Side-chain preferences of a nanobody against a bacterial dehydratase

The surface covered by the nanobody spans a helix and neighbouring strands and loops of a putative pterin-4-alpha-carbinolamine dehydratase from Colwellia psychrerythraea. All structures and binding changes described here are computational predictions, not laboratory observations.

Target sequence: MTVQSNNKLASQVCEACHVDAPKVSDEELKELIGLIPDWVPQVRDNVMMLEREYKFKNYKLAWAFANKVSELAESEFHHPSILLEWGKVTVTWWTHSIGGLHKNDFICAAKTDQLGD

Starting nanobody sequence: QVQLVESGGGSVQAGGSLRLSCAASGNTSSIKTMGWFRQAPGKEREGVAALSIKYGLTYYADSVKGRFTVSLDNAKNTVYLQMNSLKPEDTALYYCAAVDEDLFTTILEPEKWDYWGQGTQVTVSA

In silico complex, binder last:
Amino acid sequence: MTVQSNNKLASQVCEACHVDAPKVSDEELKELIGLIPDWVPQVRDNVMMLEREYKFKNYKLAWAFANKVSELAESEFHHPSILLEWGKVTVTWWTHSIGGLHKNDFICAAKTDQLGD
Amino acid sequence: QVQLVESGGGSVQAGGSLRLSCAASGNTSSIKTMGWFRQAPGKEREGVAALSIKYGLTYYADSVKGRFTVSLDNAKNTVYLQMNSLKPEDTALYYCAAVDEDLFTTILEPEKWDYWGQGTQVTVSA
């Protein structure tokens, strides 16, 4: 079964993630990544992450978007890396305490998508 | 029915380089992941490097990180393994592999892969 929209993820609230929480499995990842198709999984230093680049006409628009992502991170108490460049913002979600991906990362990726509307 | 044909193996001195090629043919449109495995005599087959076709994501065994690079030429349905700074420990039969599934954390586990080449020998002398 294919879950139909990132709206279902975006309506969820990030939950507390303790250091013993398991990383998402390959089966979970396959299902969840399908809900956020513009995000690309990647691995840096053996840590799996979710990454998306957002493009803008100029720096001021990119800056405004980066601020919205920062506000989202504070409201969810879950934080990405944000790379702000002229005309581009790169957002990368992962869960630091487990060194990999948790469902929260997918929830926050989906909420980030809604900010770029 | 996917067929995988490796080439580029051979003998080199330690510190040398080799480039392996693997051409895929047959019903290749369903392939989502390609990669390289190796088996030294008396050892189990182990994952070396793999590439997610959709995401362009590359994975490497710790023993080869920084020395080996996997890449894909979509136009030729060919995956490559560039092997630099070769060590005697890299001596093995190298297999190309493919699978119709996206793999992530299990991508270097041999049992997850469906299609296999016949292998090409790499021998690294001290």
């Amino acid at each position: 079964m294919t879950v139909q929209s990132n709206n279902k993820l975006a309506s969820q609230v990030c939950e507390a993630c303790h250091v013993d929480a398991p990383k998402v499995s390959d089966e979970e990842l396959k299902e969840l990544i399908g809900l956020i198709p513009d995000w690309v999984p990647q691995v840096r230093d053996n840590v799996m992450m979710l990454e998306r680049e957002y493009k803008f006409k100029n720096y001021k628009l990119a800056w405004a978007f980066a601020n919205k992502v920062s506000e989202l991170a504070e409201s969810e108490f879950h934080h990405p890396s944000i790379l702000l460049e002229w005309g581009k913002v790169t957002v990368t979600w992962w869960t630091h305490s487990i060194g990999g991906l948790h469902k929260n990362d997918f929830i926050c990726a989906a909420k980030t998508d809604q900010l770029g509307d | 029915q996917v067929q995988l044909v490796e080439s580029g193996g051979g003998s080199v001195q330690a510190g040398g380089s080799l480039r392996l090629s693997c051409a895929a043919s047959g019903n290749t449109s369903s392939i989502k992941t390609m990669g390289w495995f190796r088996q030294a005599p008396g050892k189990e087959r182990e994952g070396v490097a793999a590439l997610s076709i959709k995401y362009g994501l590359t994975y490497y065994a710790d023993s080869v990180k920084g020395r080996f690079t996997v890449s894909l030429d979509n136009a030729k349905n060919t995956v490559y393994l560039q092997m630099n700074s070769l060590k005697p420990e890299d001596t093995a039969l190298y297999y190309c592999a493919a699978v119709d599934e996206d793999l992530f954390t299990t991508i270097l586990e041999p049992e997850k892969w469906d299609y296999w080449g016949q292998g090409t020998q790499v021998t690294v002398s001290a």

Numbering is sequential along each chain and follows no antibody scheme. The target's helix presents Asp26, Leu29 and Lys30, and its strands present Val40, Pro41, Gln42, Val43 and Met48. The nanobody initially meets the strands mainly with CDR2 and the helix with CDR3. Every substitution is in the nanobody, and each step is compared with the working design, the best found up to that point.

The first step, E101N/F104Y, alters CDR3, where Glu101 forms a salt bridge with the target's Lys30 and Phe104 lies against its Asp26, Leu29, Pro41 and Met48. The predicted outlook for binding is negative. No reliable pose emerges; either the lost charge pair or a hydroxyl in largely nonpolar surroundings could be responsible.

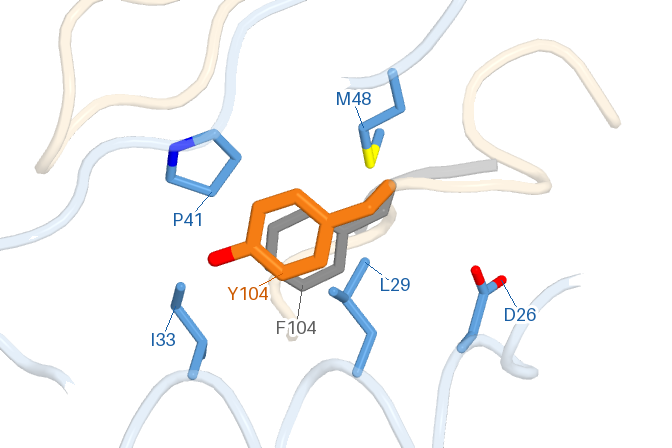
F104Y near target Asp26, Leu29, Pro41 and Met48, with the old side chain gray, the new one orange and target residues blue. Here and below, any dashes link polar atoms that lie close in one sampled model; a bond that most other predictions lack is treated as absent in the text.

L103R/F104R replaces the same phenylalanine together with Leu103, which only grazes the target's Asp26. When these are introduced, predicted binding declines. The complex cannot be placed with confidence, plausibly because arginine suits the nonpolar patch poorly and adds positive charge near the target's Lys30.

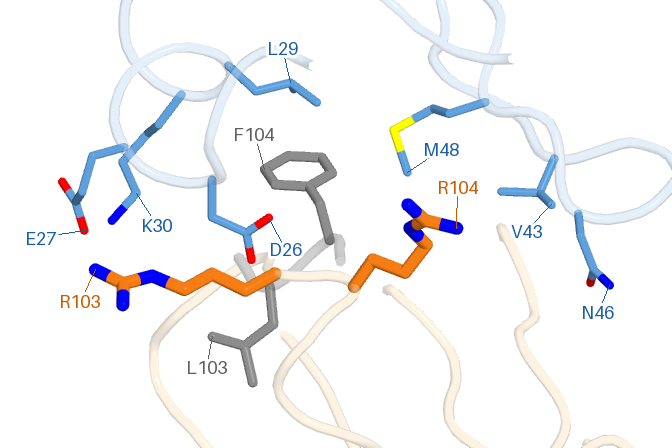
L103R/F104R, overlaid on the earlier pose, near target Asp26, Glu27, Leu29, Lys30 and Met48.

L57Q/F104R pairs that arginine with a change at Leu57 in CDR2, which rests on the target's Pro41 and Gln42. One would expect this variant to bind more weakly. Its pose is again uncertain. Loss of Phe104 is common to the three variants so far, which implicates it without isolating it.

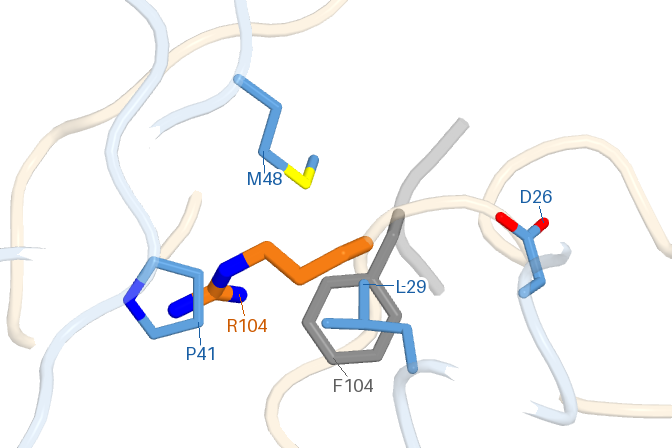
F104R beside target Asp26, Leu29, Pro41 and Met48.

T33S/L57I changes the same leucine and Thr33, a CDR1 residue with no stable target contact. The variant is predicted to bind about as strongly as the working design and is not adopted. Ser33 makes no steady contact either, Ile57 shifts onto the target's Gln42 and Val43, and the backbone of the nanobody's Tyr60 gains a hydrogen bond to target Asn46. One set of contacts seems simply to replace another.

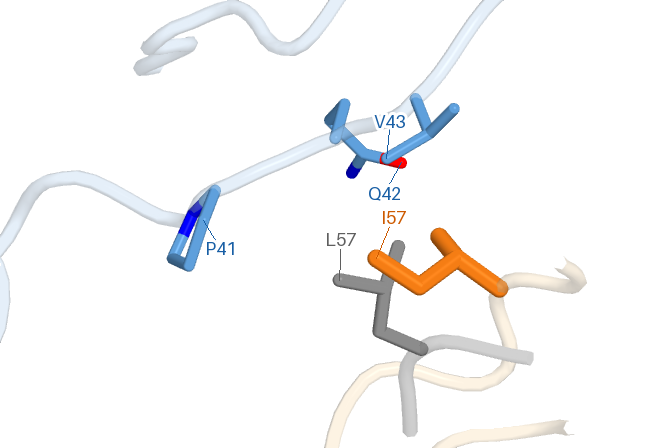
L57I beside target Pro41, Gln42 and Val43.

D102L/T105H returns to CDR3, where Asp102 brushes the target's Lys30 and Thr105 hydrogen-bonds to its Asp26 through both backbone and side chain. In a word, the prediction is neutral, and the starting design stays. Leu102 remains peripheral. His105 keeps the backbone bond, lies against target Lys23 and Leu29, and bonds to the backbone of Val24, perhaps compensating for the lost threonine hydroxyl.

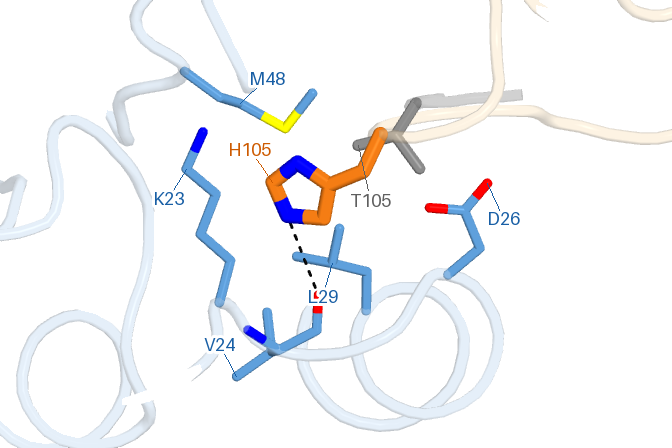
T105H among target Lys23, Val24, Asp26, Leu29 and Met48.

L57I/Y59F alters two CDR2 residues, Leu57 on the target's Pro41 and Gln42 and Tyr59 on its Val43. The variant shows improved predicted binding and becomes the working design. Ile57 contacts Pro41 and Val43, Phe59 reaches Met48 as well as Val43, and the bond from Tyr60 to target Asn46 reappears. Since L57I brought no gain alongside T33S, the likelier contributor is Phe59, whose ring lacks a hydroxyl and may sit more easily on nonpolar side chains.

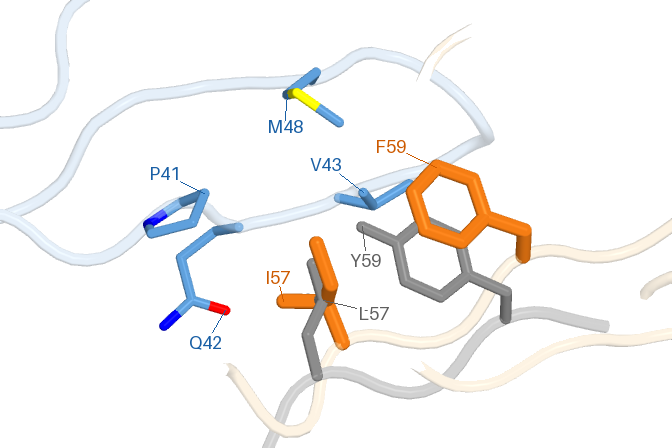
L57I/Y59F against target Pro41, Gln42, Val43 and Met48.

F59Y/T105I restores the hydroxyl to the ring on the target's Val43 and Met48, and replaces the threonine bonded to its Asp26. The predicted outlook is strongly negative. No dependable pose is found. Isoleucine cannot supply threonine's side-chain hydrogen bond, which may compound the reversal at position 59.

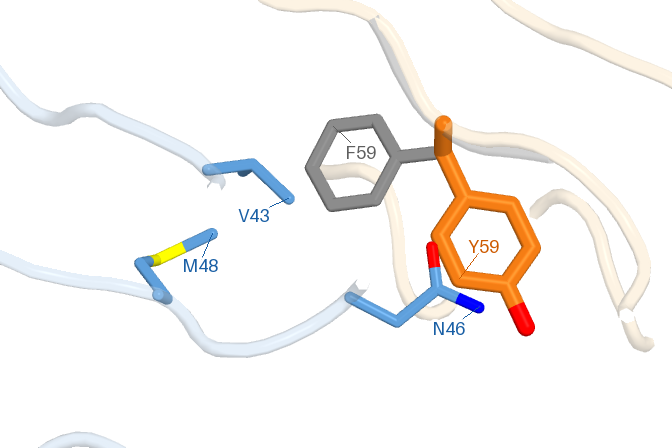
F59Y, overlaid on the earlier pose, near target Val43, Asn46 and Met48.

D102N/L103I concerns Asp102, now making a backbone hydrogen bond with the target's Lys30, and Leu103, at the fringe of its Asp26. With these substitutions, predicted binding falls sharply and the pose becomes uncertain. Such sparse contacts do not explain the loss; an altered CDR3 conformation is one possibility.

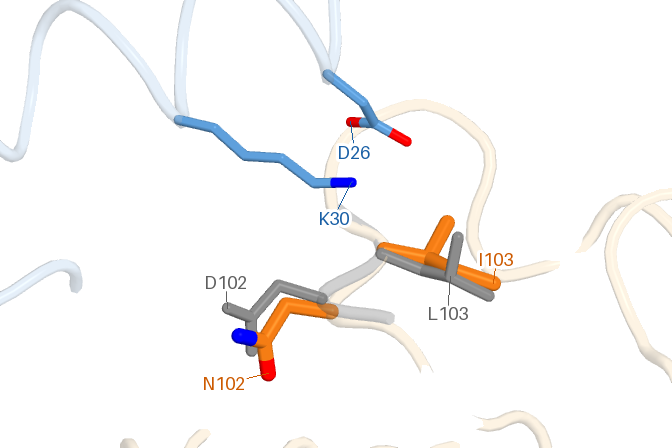
D102N/L103I near target Asp26 and Lys30.

Y55F/D102V changes the same aspartate and Tyr55, which lies on the target's Pro41 from CDR2. The variant is expected to bind less tightly. With no trustworthy pose, the effect of removing the tyrosine hydroxyl cannot be separated from that of placing a branched nonpolar residue in CDR3.

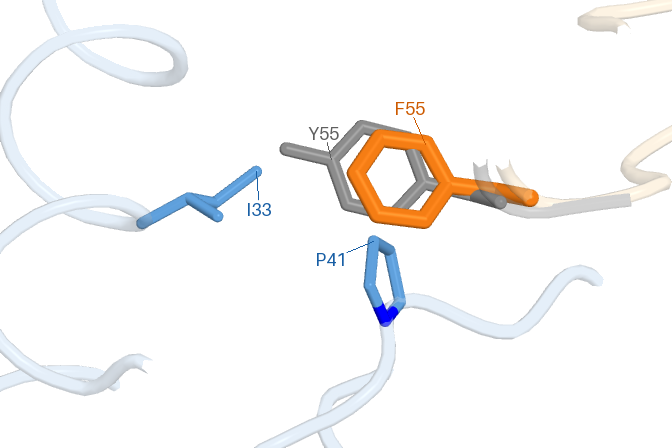
Y55F beside target Ile33 and Pro41.

T105Y alone replaces the threonine that bonds to the target's Asp26 through backbone and side chain. The variant is predicted to bind far more strongly and is carried forward. Tyr105 retains the backbone bond, packs against target Lys23, Leu29 and Met48, and hydrogen-bonds to the backbone of target Leu101. The ring appears to fill space that threonine leaves open while its hydroxyl finds a partner, outweighing the accompanying loss of the bond between Tyr60 and target Asn46.

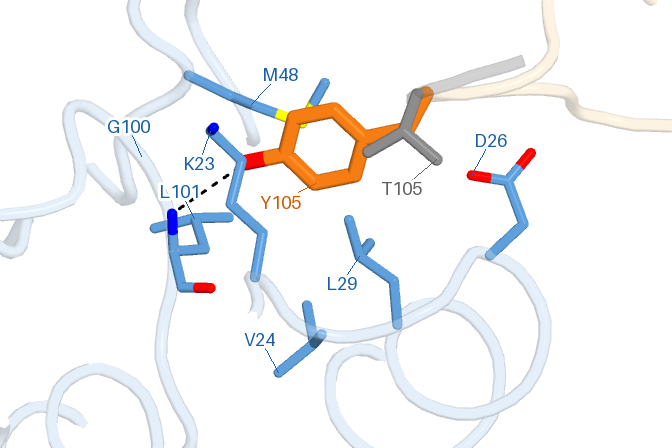
T105Y among target Lys23, Asp26, Leu29, Met48 and Leu101.

Y55F/L103H revisits Tyr55, on the target's Pro41, and Leu103, in slight contact with its Asp26. In short, the prediction is much worse. The complex has no well-defined pose. Both variants containing Phe55 fare poorly, hinting that the hydroxyl matters, although it has no identified partner and each variant also alters CDR3.

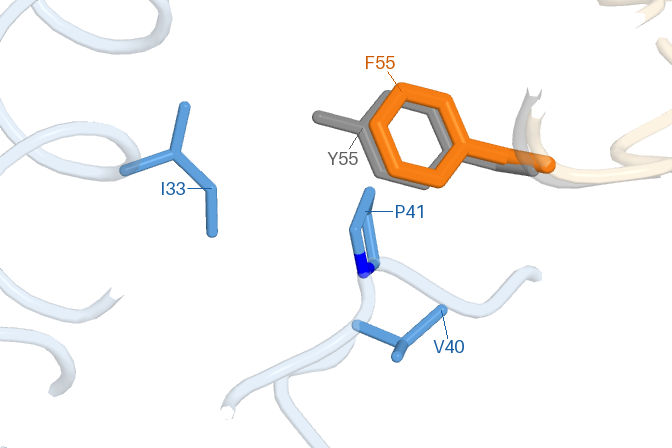
Y55F, overlaid on the earlier pose, near target Ile33, Val40 and Pro41.

S52L/I57T alters Ser52 in CDR2, which has no steady target contact, and Ile57, now against the target's Pro41 and Gln42. The variant shows stronger predicted binding and becomes the working design. Leu52 just reaches Pro41, while Thr57 stays on Gln42 and hydrogen-bonds to the backbone of Pro41. A small hydroxyl-bearing residue plausibly suits this exposed strand backbone, though the leucine may share the credit.

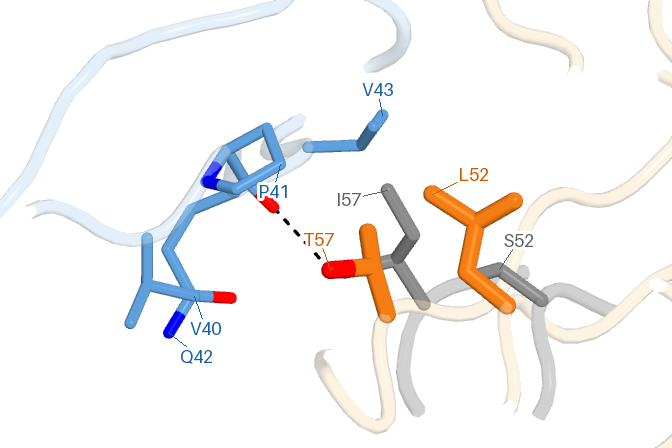
S52L/I57T beside target Val40, Pro41, Gln42 and Val43.

F59Y/Y105L changes both rings flanking the target's Met48: Phe59, also on Val43, and Tyr105, also touching Lys23, Leu29 and the Leu101 backbone. The predicted outlook is very unfavorable. Tyr59 contacts only Val43, and Leu105 keeps only the backbone bond to Asp26. New packing of Tyr55 on target Ile33 apparently cannot offset these losses.

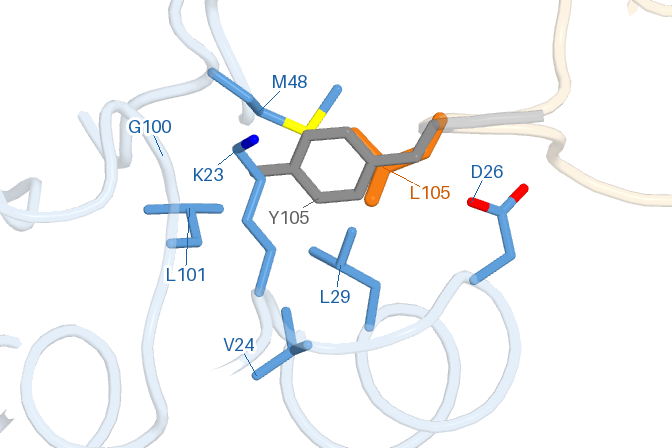
Y105L near target Lys23, Asp26, Leu29, Met48 and Leu101.

Y55G removes the side chain covering the target's Val40 and Pro41. When it is introduced, predicted binding drops steeply. Gly55 makes no lasting contact. This single substitution shows that Tyr55 matters, probably through its packing, although glycine may also loosen CDR2.

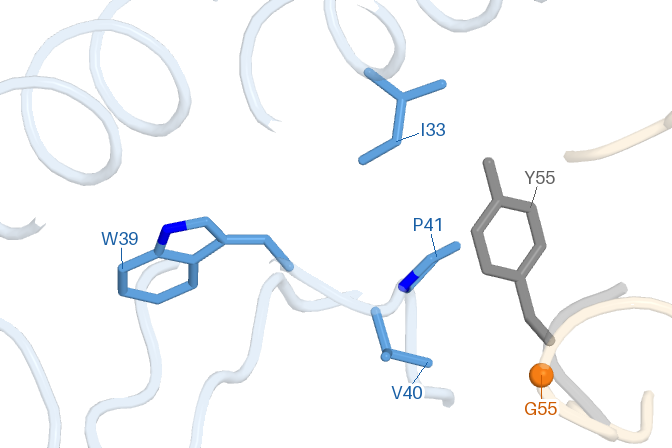
Y55G near target Ile33, Trp39, Val40 and Pro41.

F59I replaces the ring on the target's Val43 and Met48 with an aliphatic side chain. One would expect the variant to bind about as tightly as the working design, which is retained. Ile59 keeps Val43 but loses Met48, suggesting that nonpolar character matters more here than aromaticity or the Met48 contact itself.

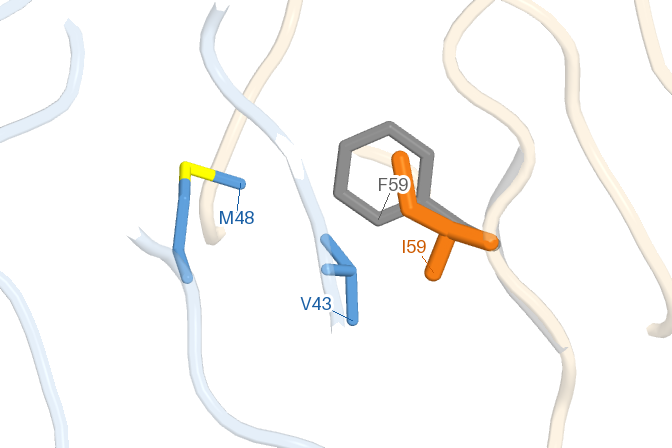
F59I beside target Val43 and Met48.

T57G/Y105I changes Thr57, which bonds to the target's Pro41 backbone and touches Gln42, and Tyr105, which spans its Lys23, Leu29, Met48 and Leu101. The variant is predicted to bind far less strongly. Gly57 merely skims Val40 and Pro41. Ile105 keeps the Asp26 backbone bond and contacts Ser25 and Leu29, but no longer reaches the other partners. Both losses probably contribute.

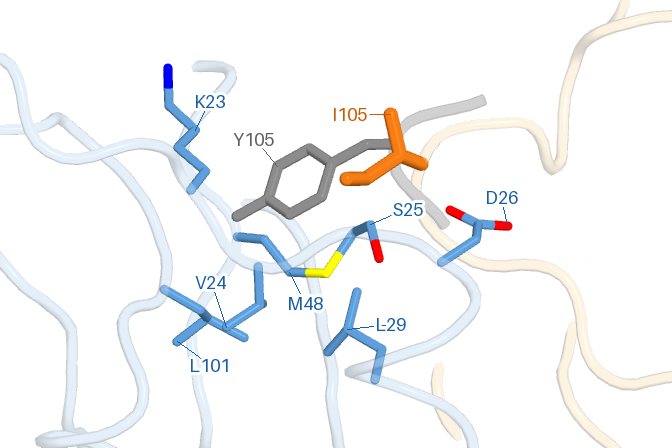
Y105I near target Lys23, Ser25, Asp26, Leu29, Met48 and Leu101.

F104H/T106H replaces Phe104, set among the target's Asp26, Leu29, Lys30, Pro41 and Met48, and Thr106, which bonds to Asp26 through backbone and side chain. The predicted verdict is much worse. No convincing pose results. Histidine is likely too polar for the first site and may be too bulky to mimic threonine at the second.

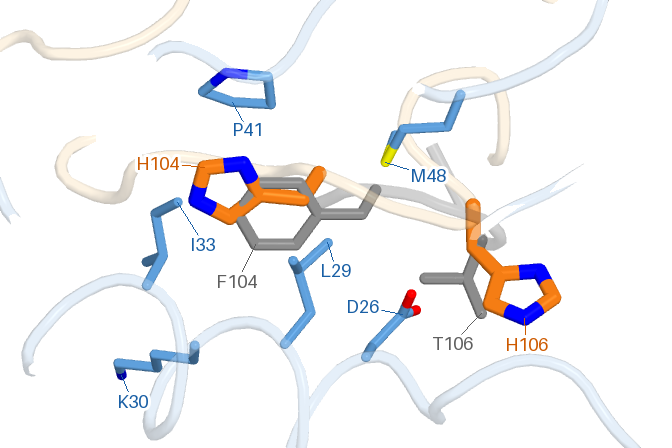
F104H/T106H near target Asp26, Leu29, Lys30, Pro41 and Met48.

Y55T/Y105V shortens two tyrosines, one on the target's Val40 and Pro41 and the other reaching from its Leu29 to Leu101. The variant shows greatly reduced predicted binding. Its pose is unresolved, presumably because neither small branched residue can cover the surface that a ring does.

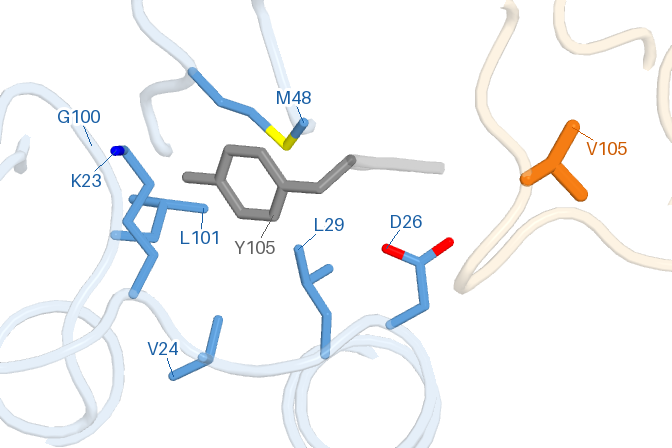
Y105V, overlaid on the earlier pose, near target Lys23, Asp26, Leu29, Met48 and Leu101.

The best design overall carries S52L/L57T/Y59F/T105Y and is predicted to bind far better than the starting nanobody. Its interface is modelled with confidence and also includes a hydrogen bond from framework Asp62 to target Asn46.

Final nanobody sequence: QVQLVESGGGSVQAGGSLRLSCAASGNTSSIKTMGWFRQAPGKEREGVAALLIKYGTTFYADSVKGRFTVSLDNAKNTVYLQMNSLKPEDTALYYCAAVDEDLFYTILEPEKWDYWGQGTQVTVSA

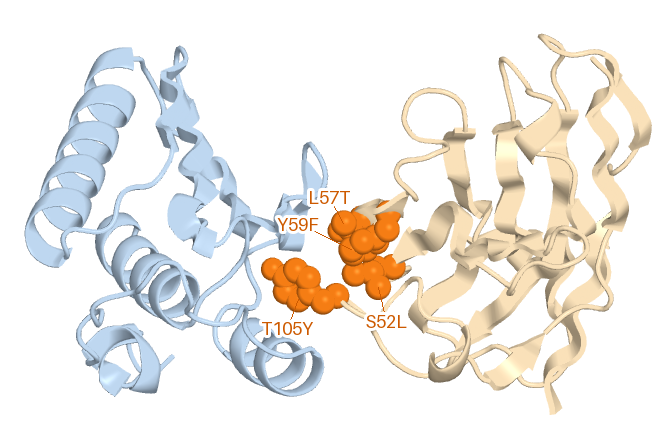
The final complex, with the target pale blue, the nanobody pale orange and side chains that differ from the start as orange spheres.

The predictions favor a nanobody whose CDR3 holds the target's Asp26 through the backbone of positions 104 to 106 and the hydroxyl of Thr106, with Glu101 paired to target Lys30. They favor phenylalanine at 104, over the target's Leu29, Pro41 and Met48, and tyrosine at 105, long enough to pack there and bond to the target's Leu101 backbone. Along the target's strands, they favor tyrosine at 55 over Val40 and Pro41, threonine at 57 to bond to the Pro41 backbone (tested together with Leu52), and a nonpolar residue such as phenylalanine or isoleucine at 59 over Val43.

The predictions disfavor glycine at 55 and, on the evidence of paired substitutions, polar or charged residues at 104, aliphatic residues at 105 and a return to tyrosine at 59. Positions 102 and 103 also call for caution, since most variants altering them lose predicted binding despite how little these residues touch the target.